The target is a sulfurtransferase from Buchnera aphidicola.

Target sequence: MKIFYKNFLDLRKSTCPDTIMFLRQKIRHIACKELLLVLSNDVSTKRDIPIFCYFMNHILVEYYICNTPYRYLLQK

Starting minibinder sequence: SMADRISSIVTLGAMLAEDDKEVQRLKKKIKKALREKDYKEVRKLLRKYIKELRKSKGPVLHRAARDLKKFLNQ

This is the structural model for those sequences.
């Protein structure tokens, strides 16, 4: 299923703790209910991004983590 | 939507409990029941899912279980 997203954040060259820092910065400037696609090669994002979404009340719509790059589709 | 919130919390549990086969099995069934709008089945499966999450030692998983329980009490 193709999902349309307006916003994109490429973290493939970032690692913890920078990955969550950049995600927080990006999502501050996104309008409510907009979709953001995040790419990462950092294994820690498998834990960090779901936790971030949970505590910040964002929705993790889809994820593809079987191989790199990991892809996370978030809704603010 | 409440269904989106339930789905997101169930996804969190499955990603944090990656090695728990029962959590993975229940997550798949819950997602299917949500797609089919079979909310009686969703509630039944959520009771089992909450029980599995509470077996973990992680405080995030315990909090997720508590939040899912709130949906059952509606």
């Amino acid at each position: 299923m193709k999902i349309f997203y307006k916003n994109f954040l490429d973290l493939r060259k970032s690692t913890c703790p920078d990955t969550i820092m950049f995600l927080r910065q990006k999502i501050r400037h996104i309008a409510c209910k907009e979709l953001l696609l995040v790419l990462s090669n950092d294994v820690s994002t498998k834990r960090d991004i779901p936790i971030f979404c949970y505590f910040m009340n964002h929705i993790l719509v889809e994820y593809y983590i079987c191989n790199t790059p990991y892809r996370y589709l978030l809704q603010k | 939507s409440m269904a989106d919130r339930i789905s997101s919390i169930v996804t969190l549990g499955a990603m944090l409990a990656e090695d728990d086969k029962e959590v993975q099995r229940l997550k798949k069934k819950i997602k299917k029941a949500l797609r089919e709008k079979d909310y009686k089945e969703v509630r039944k499966l959520l009771r089992k899912y909450i029980k599995e999450l509470r077996k973990s030692k992680g405080p995030v998983l315990h909090r997720a279980a508590r939040d899912l329980k709130k949906f059952l009490n509606q």

All structures and all effects of sequence changes are computed predictions, not measurements.

## Variant 1: L12V

L12V shortens a leucine in the binder's first helix that rests against target P50, I51 and Y54. Once it is in the sequence, predicted affinity is much higher, and this variant becomes the working design. V12 keeps target P50 and Y54 and trades I51 for L60, while binder S8 gains a hydrogen bond to the L60 backbone. The smaller side chain probably lets the helix settle more closely.

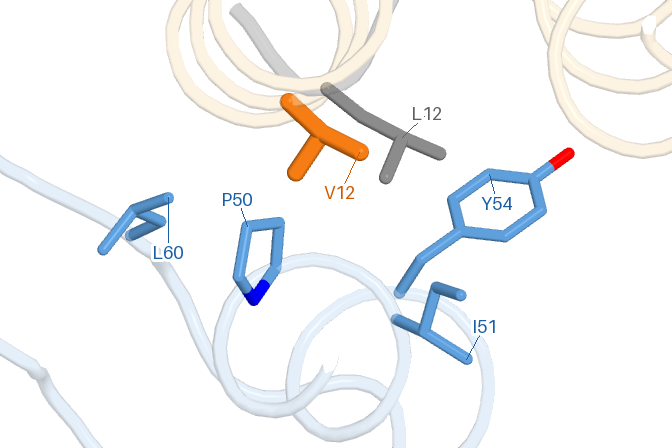
L12V beside target P50, I51, Y54 and L60, with the old side chain gray, the new one orange and target residues blue. Only one of the repeated predictions is pictured each time, with dashes for its possible hydrogen bonds; only those that persist from model to model count as bonds in the text.

## Variant 2: A64M

A64M lengthens an alanine in binder helix 4 that has a backbone hydrogen bond to target Y54. The variant shows improved predicted binding, and the swap is kept. M64 lies against Y54, and this added nonpolar contact seems to outweigh losses along helix 1, including binder V12's contact with the same tyrosine.

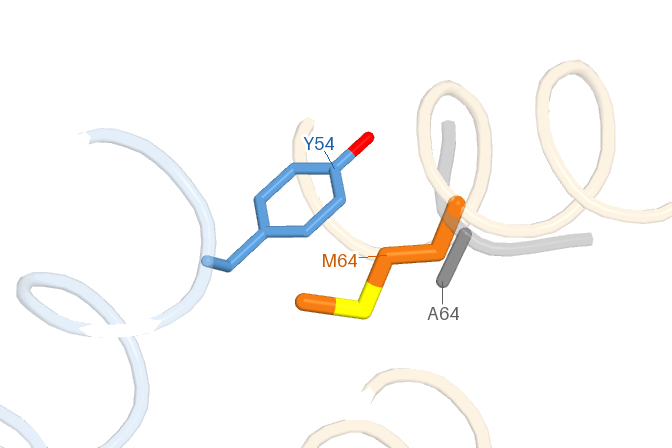
A64M beside target Y54.

## Variant 3: L16F/K31I/M64D

Before these swaps, binder L16 touches target R47 and I51, K31 in helix 2 grazes target V61 and E62, and M64 meets target Y54. The binder bearing all three is predicted to fall far short of the working design. No reliable pose emerges. A carboxylate against the tyrosine ring or crowding by phenylalanine could be responsible, but the effects cannot be separated.

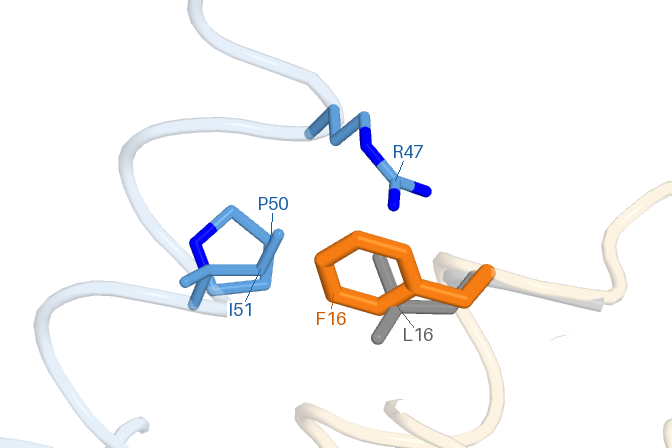
L16F overlaid on the earlier design's pose, with target R47, P50 and I51.

## Variant 4: M15A/V60Y/R63H

Binder M15 in helix 1 contacts target P50, Y63 and Y72, while V60 and R63 in helix 4 both lean on target Y54 and F55. With the three swaps present, the binder's hold is expected to tighten, and all join the working design.

A15 retains target P50 and Y63 and adds a backbone hydrogen bond to the latter. Binder Y60 covers target I51 and F55, binder H63 hydrogen-bonds to target Y54, and binder E18 gains a salt bridge with target K46. Less bulk on helix 1 and a broader ring on helix 4 may improve the fit, although no single swap can be credited.

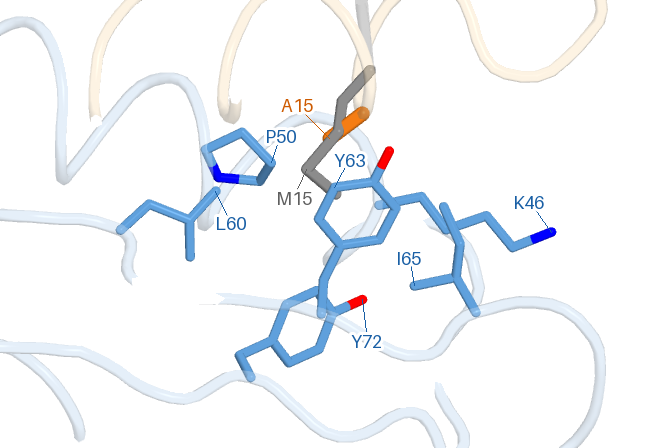
M15A among target K46, P50, L60, Y63, I65 and Y72.

## Variant 5: M64W

M64W puts a large fused ring in place of the binder methionine lying against target Y54. Predicted affinity is much lower, so M64 stays. W64 still touches Y54, but binder H63's hydrogen bond to that residue gives way to a backbone one. These modest changes do not explain so large a drop; the rigid indole may simply be hard to accommodate.

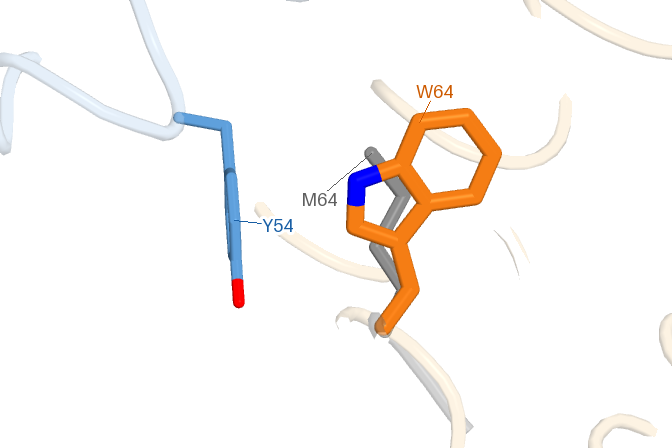
M64W next to target Y54.

## Variant 6: V12F/E18A/Q24R

Binder V12 sits among target P50, Y54 and L60. The binder's loop residue E18 pairs with target K46 and touches I65, and its Q24 in helix 2 hydrogen-bonds to target Y63. The triple variant shows sharply reduced predicted binding and is set aside. Its placement on the target is uncertain. Since even leucine does less well than valine at position 12, crowding by phenylalanine is a plausible cause, though not an isolated one.

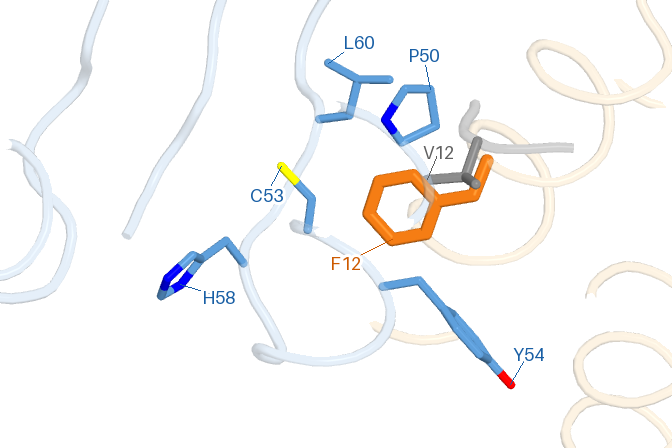
V12F with target P50, C53, Y54, H58 and L60.

## Variant 7: R5H

R5H replaces an arginine early in binder helix 1 that hydrogen-bonds to target N57 and the backbone of Y54. The binder bearing it is predicted to underperform the working design by a wide margin, and R5 remains. There is no dependable pose to inspect. Histidine is shorter and mostly neutral, so lost reach or lost positive charge may be the cause.

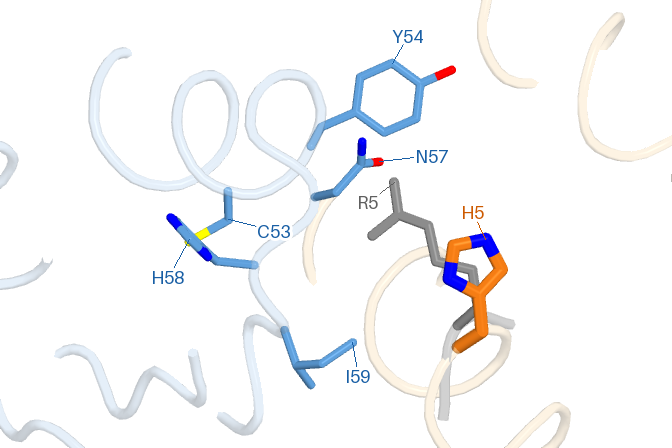
R5H overlaid on the earlier design's pose, near target C53, Y54, N57, H58 and I59.

## Variant 8: M64I

M64I substitutes a branched side chain for the binder methionine that contacts target Y54. The modelled hold stays about the same, and the working design keeps M64. I64 rests on the same tyrosine. Taken with alanine and tryptophan, this suggests that the position suits a medium-sized nonpolar residue, with no special need for sulfur.

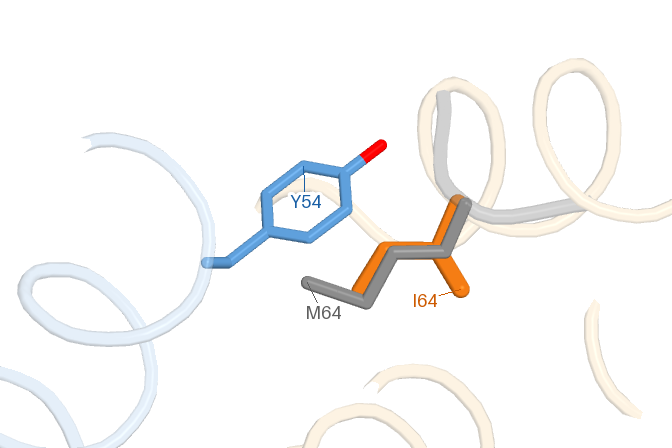
M64I alongside target Y54.

## Variant 9: V12L/K27R/H63W

Binder V12 contacts target P50, Y54 and L60, K27 in helix 2 forms a salt bridge with target E62, and H63 hydrogen-bonds to target Y54. Once all three are swapped, computed affinity is much lower, and none is retained.

R27 preserves the salt bridge, L12 adds target C53, and W63 touches target Y54 and F55 without the hydrogen bond. Binder S8 and A15 lose their hydrogen bonds, and I9 leaves target Y54. Leucine may be propping helix 1 away, consistent with variant 1, though the other swaps could contribute.

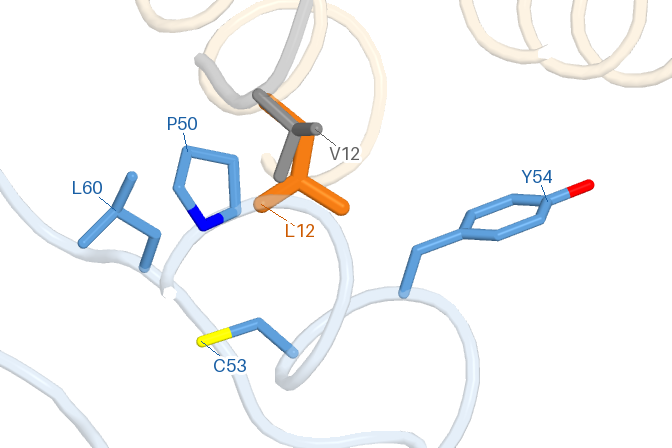
V12L among target P50, C53, Y54 and L60.

## Variant 10: Q24H/K27Q/D67K

These swaps alter polar links from binder Q24, K27 and D67 to target Y63, E62 and Y54, respectively. The variant shows much weaker predicted binding and is not kept. The binder adopts a different pose, with H24 on target M21, Q27 just brushing target P17, and K67 against target Y54 and F55. Removing one charge and reversing another may undermine the original orientation.

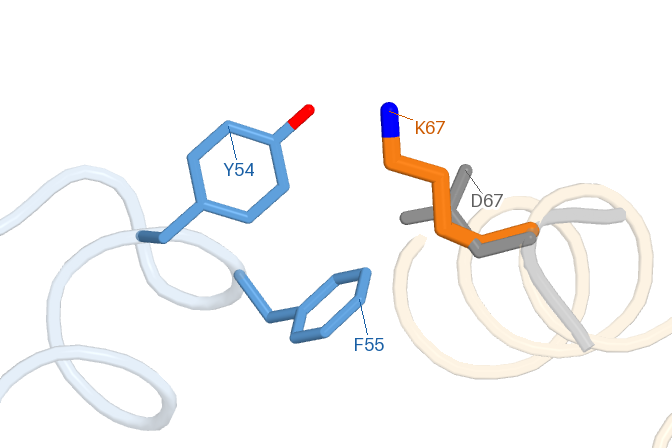
D67K with target Y54 and F55, the old binder overlaid on the new pose.

## Variant 11: K27I

K27I changes only the binder lysine paired with target E62. The resulting binder is predicted to perform far below the working design, which keeps K27. The pose changes, and I27 finds no consistent partner on the target. Isoleucine cannot complement a carboxylate, so this single swap suggests that the salt bridge helps position helix 2 along the target's strand.

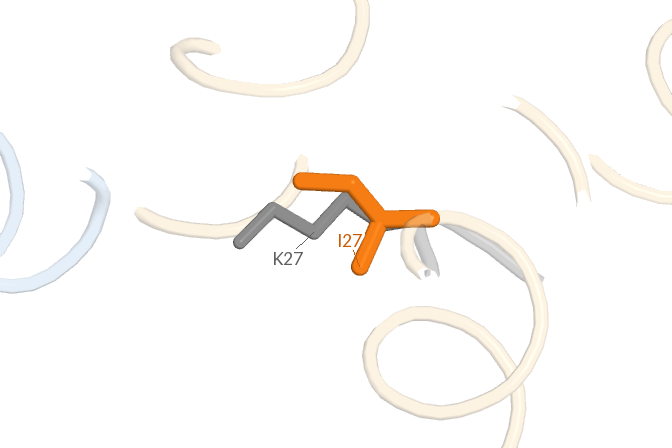
K27I with the old binder overlaid on the new pose and no target residue near enough to draw.

## Variant 12: S8I/T11L/Y60S

Binder S8 touches target I59 and hydrogen-bonds to the L60 backbone, and binder T11 meets target L60 and Y63. In helix 4, Y60 covers target I51 and F55. With these swaps present, the hold is expected to loosen greatly, and the working design stands. The variant cannot be placed with confidence. It may suffer both from extra bulk against the strand and from losing an aromatic contact with the target's helix.

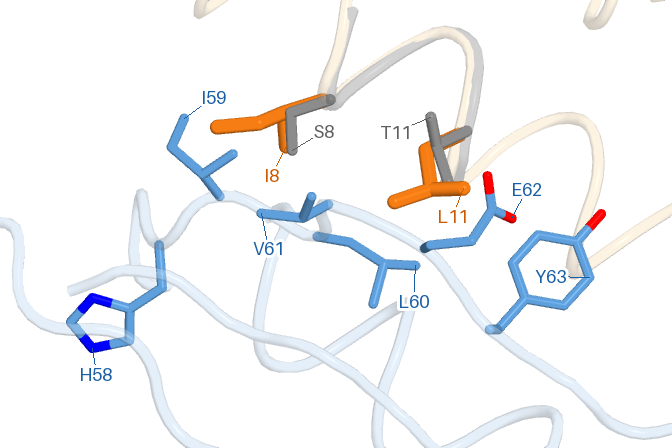
S8I/T11L overlaid on the earlier design's pose, along target H58 through Y63.

## Variant 13: A15W/E18M/K27Y

Binder A15 nestles against target P50 and Y63, while E18 and K27 form salt bridges with target K46 and E62. With all three replaced, predicted affinity is far lower, and the swaps are dropped. No clear binding arrangement results. Losing the K27 charge is already costly in variant 11, and tryptophan may also overfill the space around position 15.

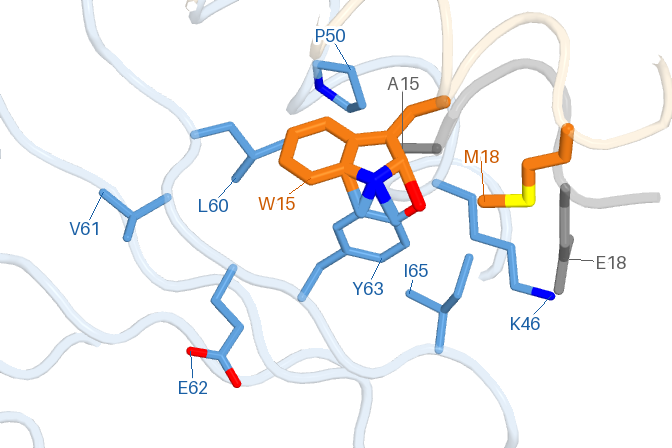
A15W/E18M with target K46, P50, L60, V61, E62, Y63 and I65.

## Variant 14: Q24F

Q24F removes the binder amide that hydrogen-bonds to target Y63. The variant shows essentially unchanged predicted binding, and Q24 stays. F24 only skims Y63, binder E18 loses target K46 and I65, and H63's hydrogen bond to target Y54 becomes a backbone one. Binder P59 newly touches target R47. Either the lost links contribute little or the new contacts make up for them.

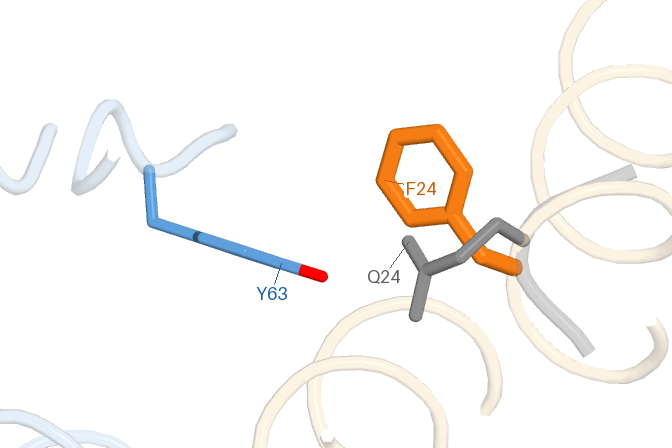
Q24F near target Y63.

## Variant 15: R5K

R5K puts lysine in place of the binder arginine bonded to target N57 and the Y54 backbone. The binder bearing it is predicted to perform much like the working design, which retains R5. K5 makes no lasting target contact, and binder H63 loses its hydrogen bond to Y54. The arginine's hydrogen bonds thus appear dispensable. The contrast with histidine points to positive charge or flexibility, although the contacts do not explain it.

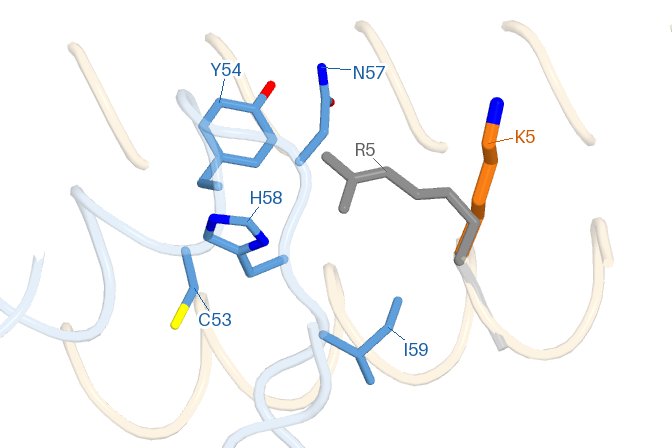
R5K near target C53, Y54, N57, H58 and I59.

## Variant 16: K27Y/Y60V/H63K

Binder K27 pairs with target E62, Y60 lies over target I51 and F55, and H63 bonds to target Y54. Provided all three swaps are present, the modelled hold loosens, so they are not carried forward. In a changed pose, Y27 meets target P17, V60 meets F55 and M56, and K63 meets Y54 and F55. The shift echoes variants 10 and 11 and may again reflect the missing salt bridge, though helix 4 also changes.

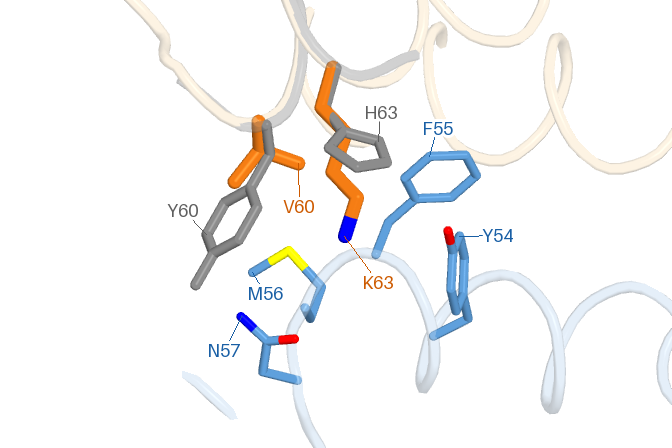
Y60V/H63K with target Y54, F55, M56 and N57, the old binder overlaid on the new pose.

## Variant 17: S8M

S8M enlarges the binder serine that touches target I59 and hydrogen-bonds to the L60 backbone. Once it is in the sequence, predicted affinity is much lower, and S8 is retained. M8 contacts target Y54 instead. Binder K27 and K31 both lose salt bridges with target E62, and K31 loses its hydrogen bond to the V61 backbone. A small hydroxyl side chain probably lets both helices sit close to the strand.

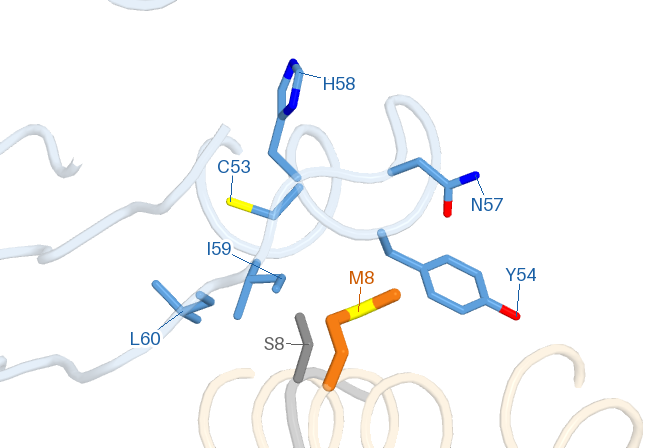
S8M with target C53, Y54, N57, H58, I59 and L60.

## The final design and the target's preferences

The best design overall is variant 4, which carries L12V/M15A/V60Y/R63H/A64M relative to the start. Its predicted binding is far better than the starting design's, and its interface is modelled with confidence.

Final sequence: SMADRISSIVTVGAALAEDDKEVQRLKKKIKKALREKDYKEVRKLLRKYIKELRKSKGPYLHHMARDLKKFLNQ

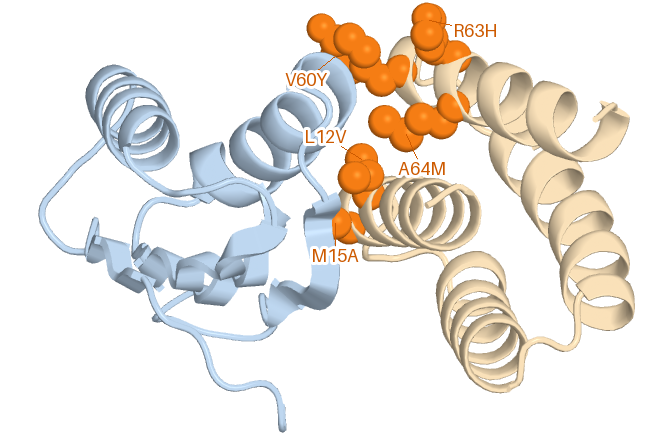
The final complex, with the target pale blue, the binder pale orange and side chains that differ from the start as orange spheres.

The predictions favor compact side chains where binder helix 1 meets target P50, Y54, L60 and Y63. Single swaps support serine at position 8, bonded to the strand's backbone, and valine at 12. Alanine at 15 fits this pattern but is supported only in combination. Binder I9, T11 and L16 complete that face.

On helix 4, the predictions favor methionine or isoleucine at 64 against target Y54. Binder Y60 and H63 extend the contact across target I51, Y54 and F55, though neither is tested alone. On helix 2, they favor lysine at 27 opposite target E62, with binder K31 sharing that partner. Binder position 5 accepts arginine or lysine, and position 24 tolerates phenylalanine as well as glutamine.

The clearest predicted liabilities in the binder are histidine at 5, methionine at 8, a side chain larger than valine at 12, loss of the positive charge at 27, and tryptophan at 64.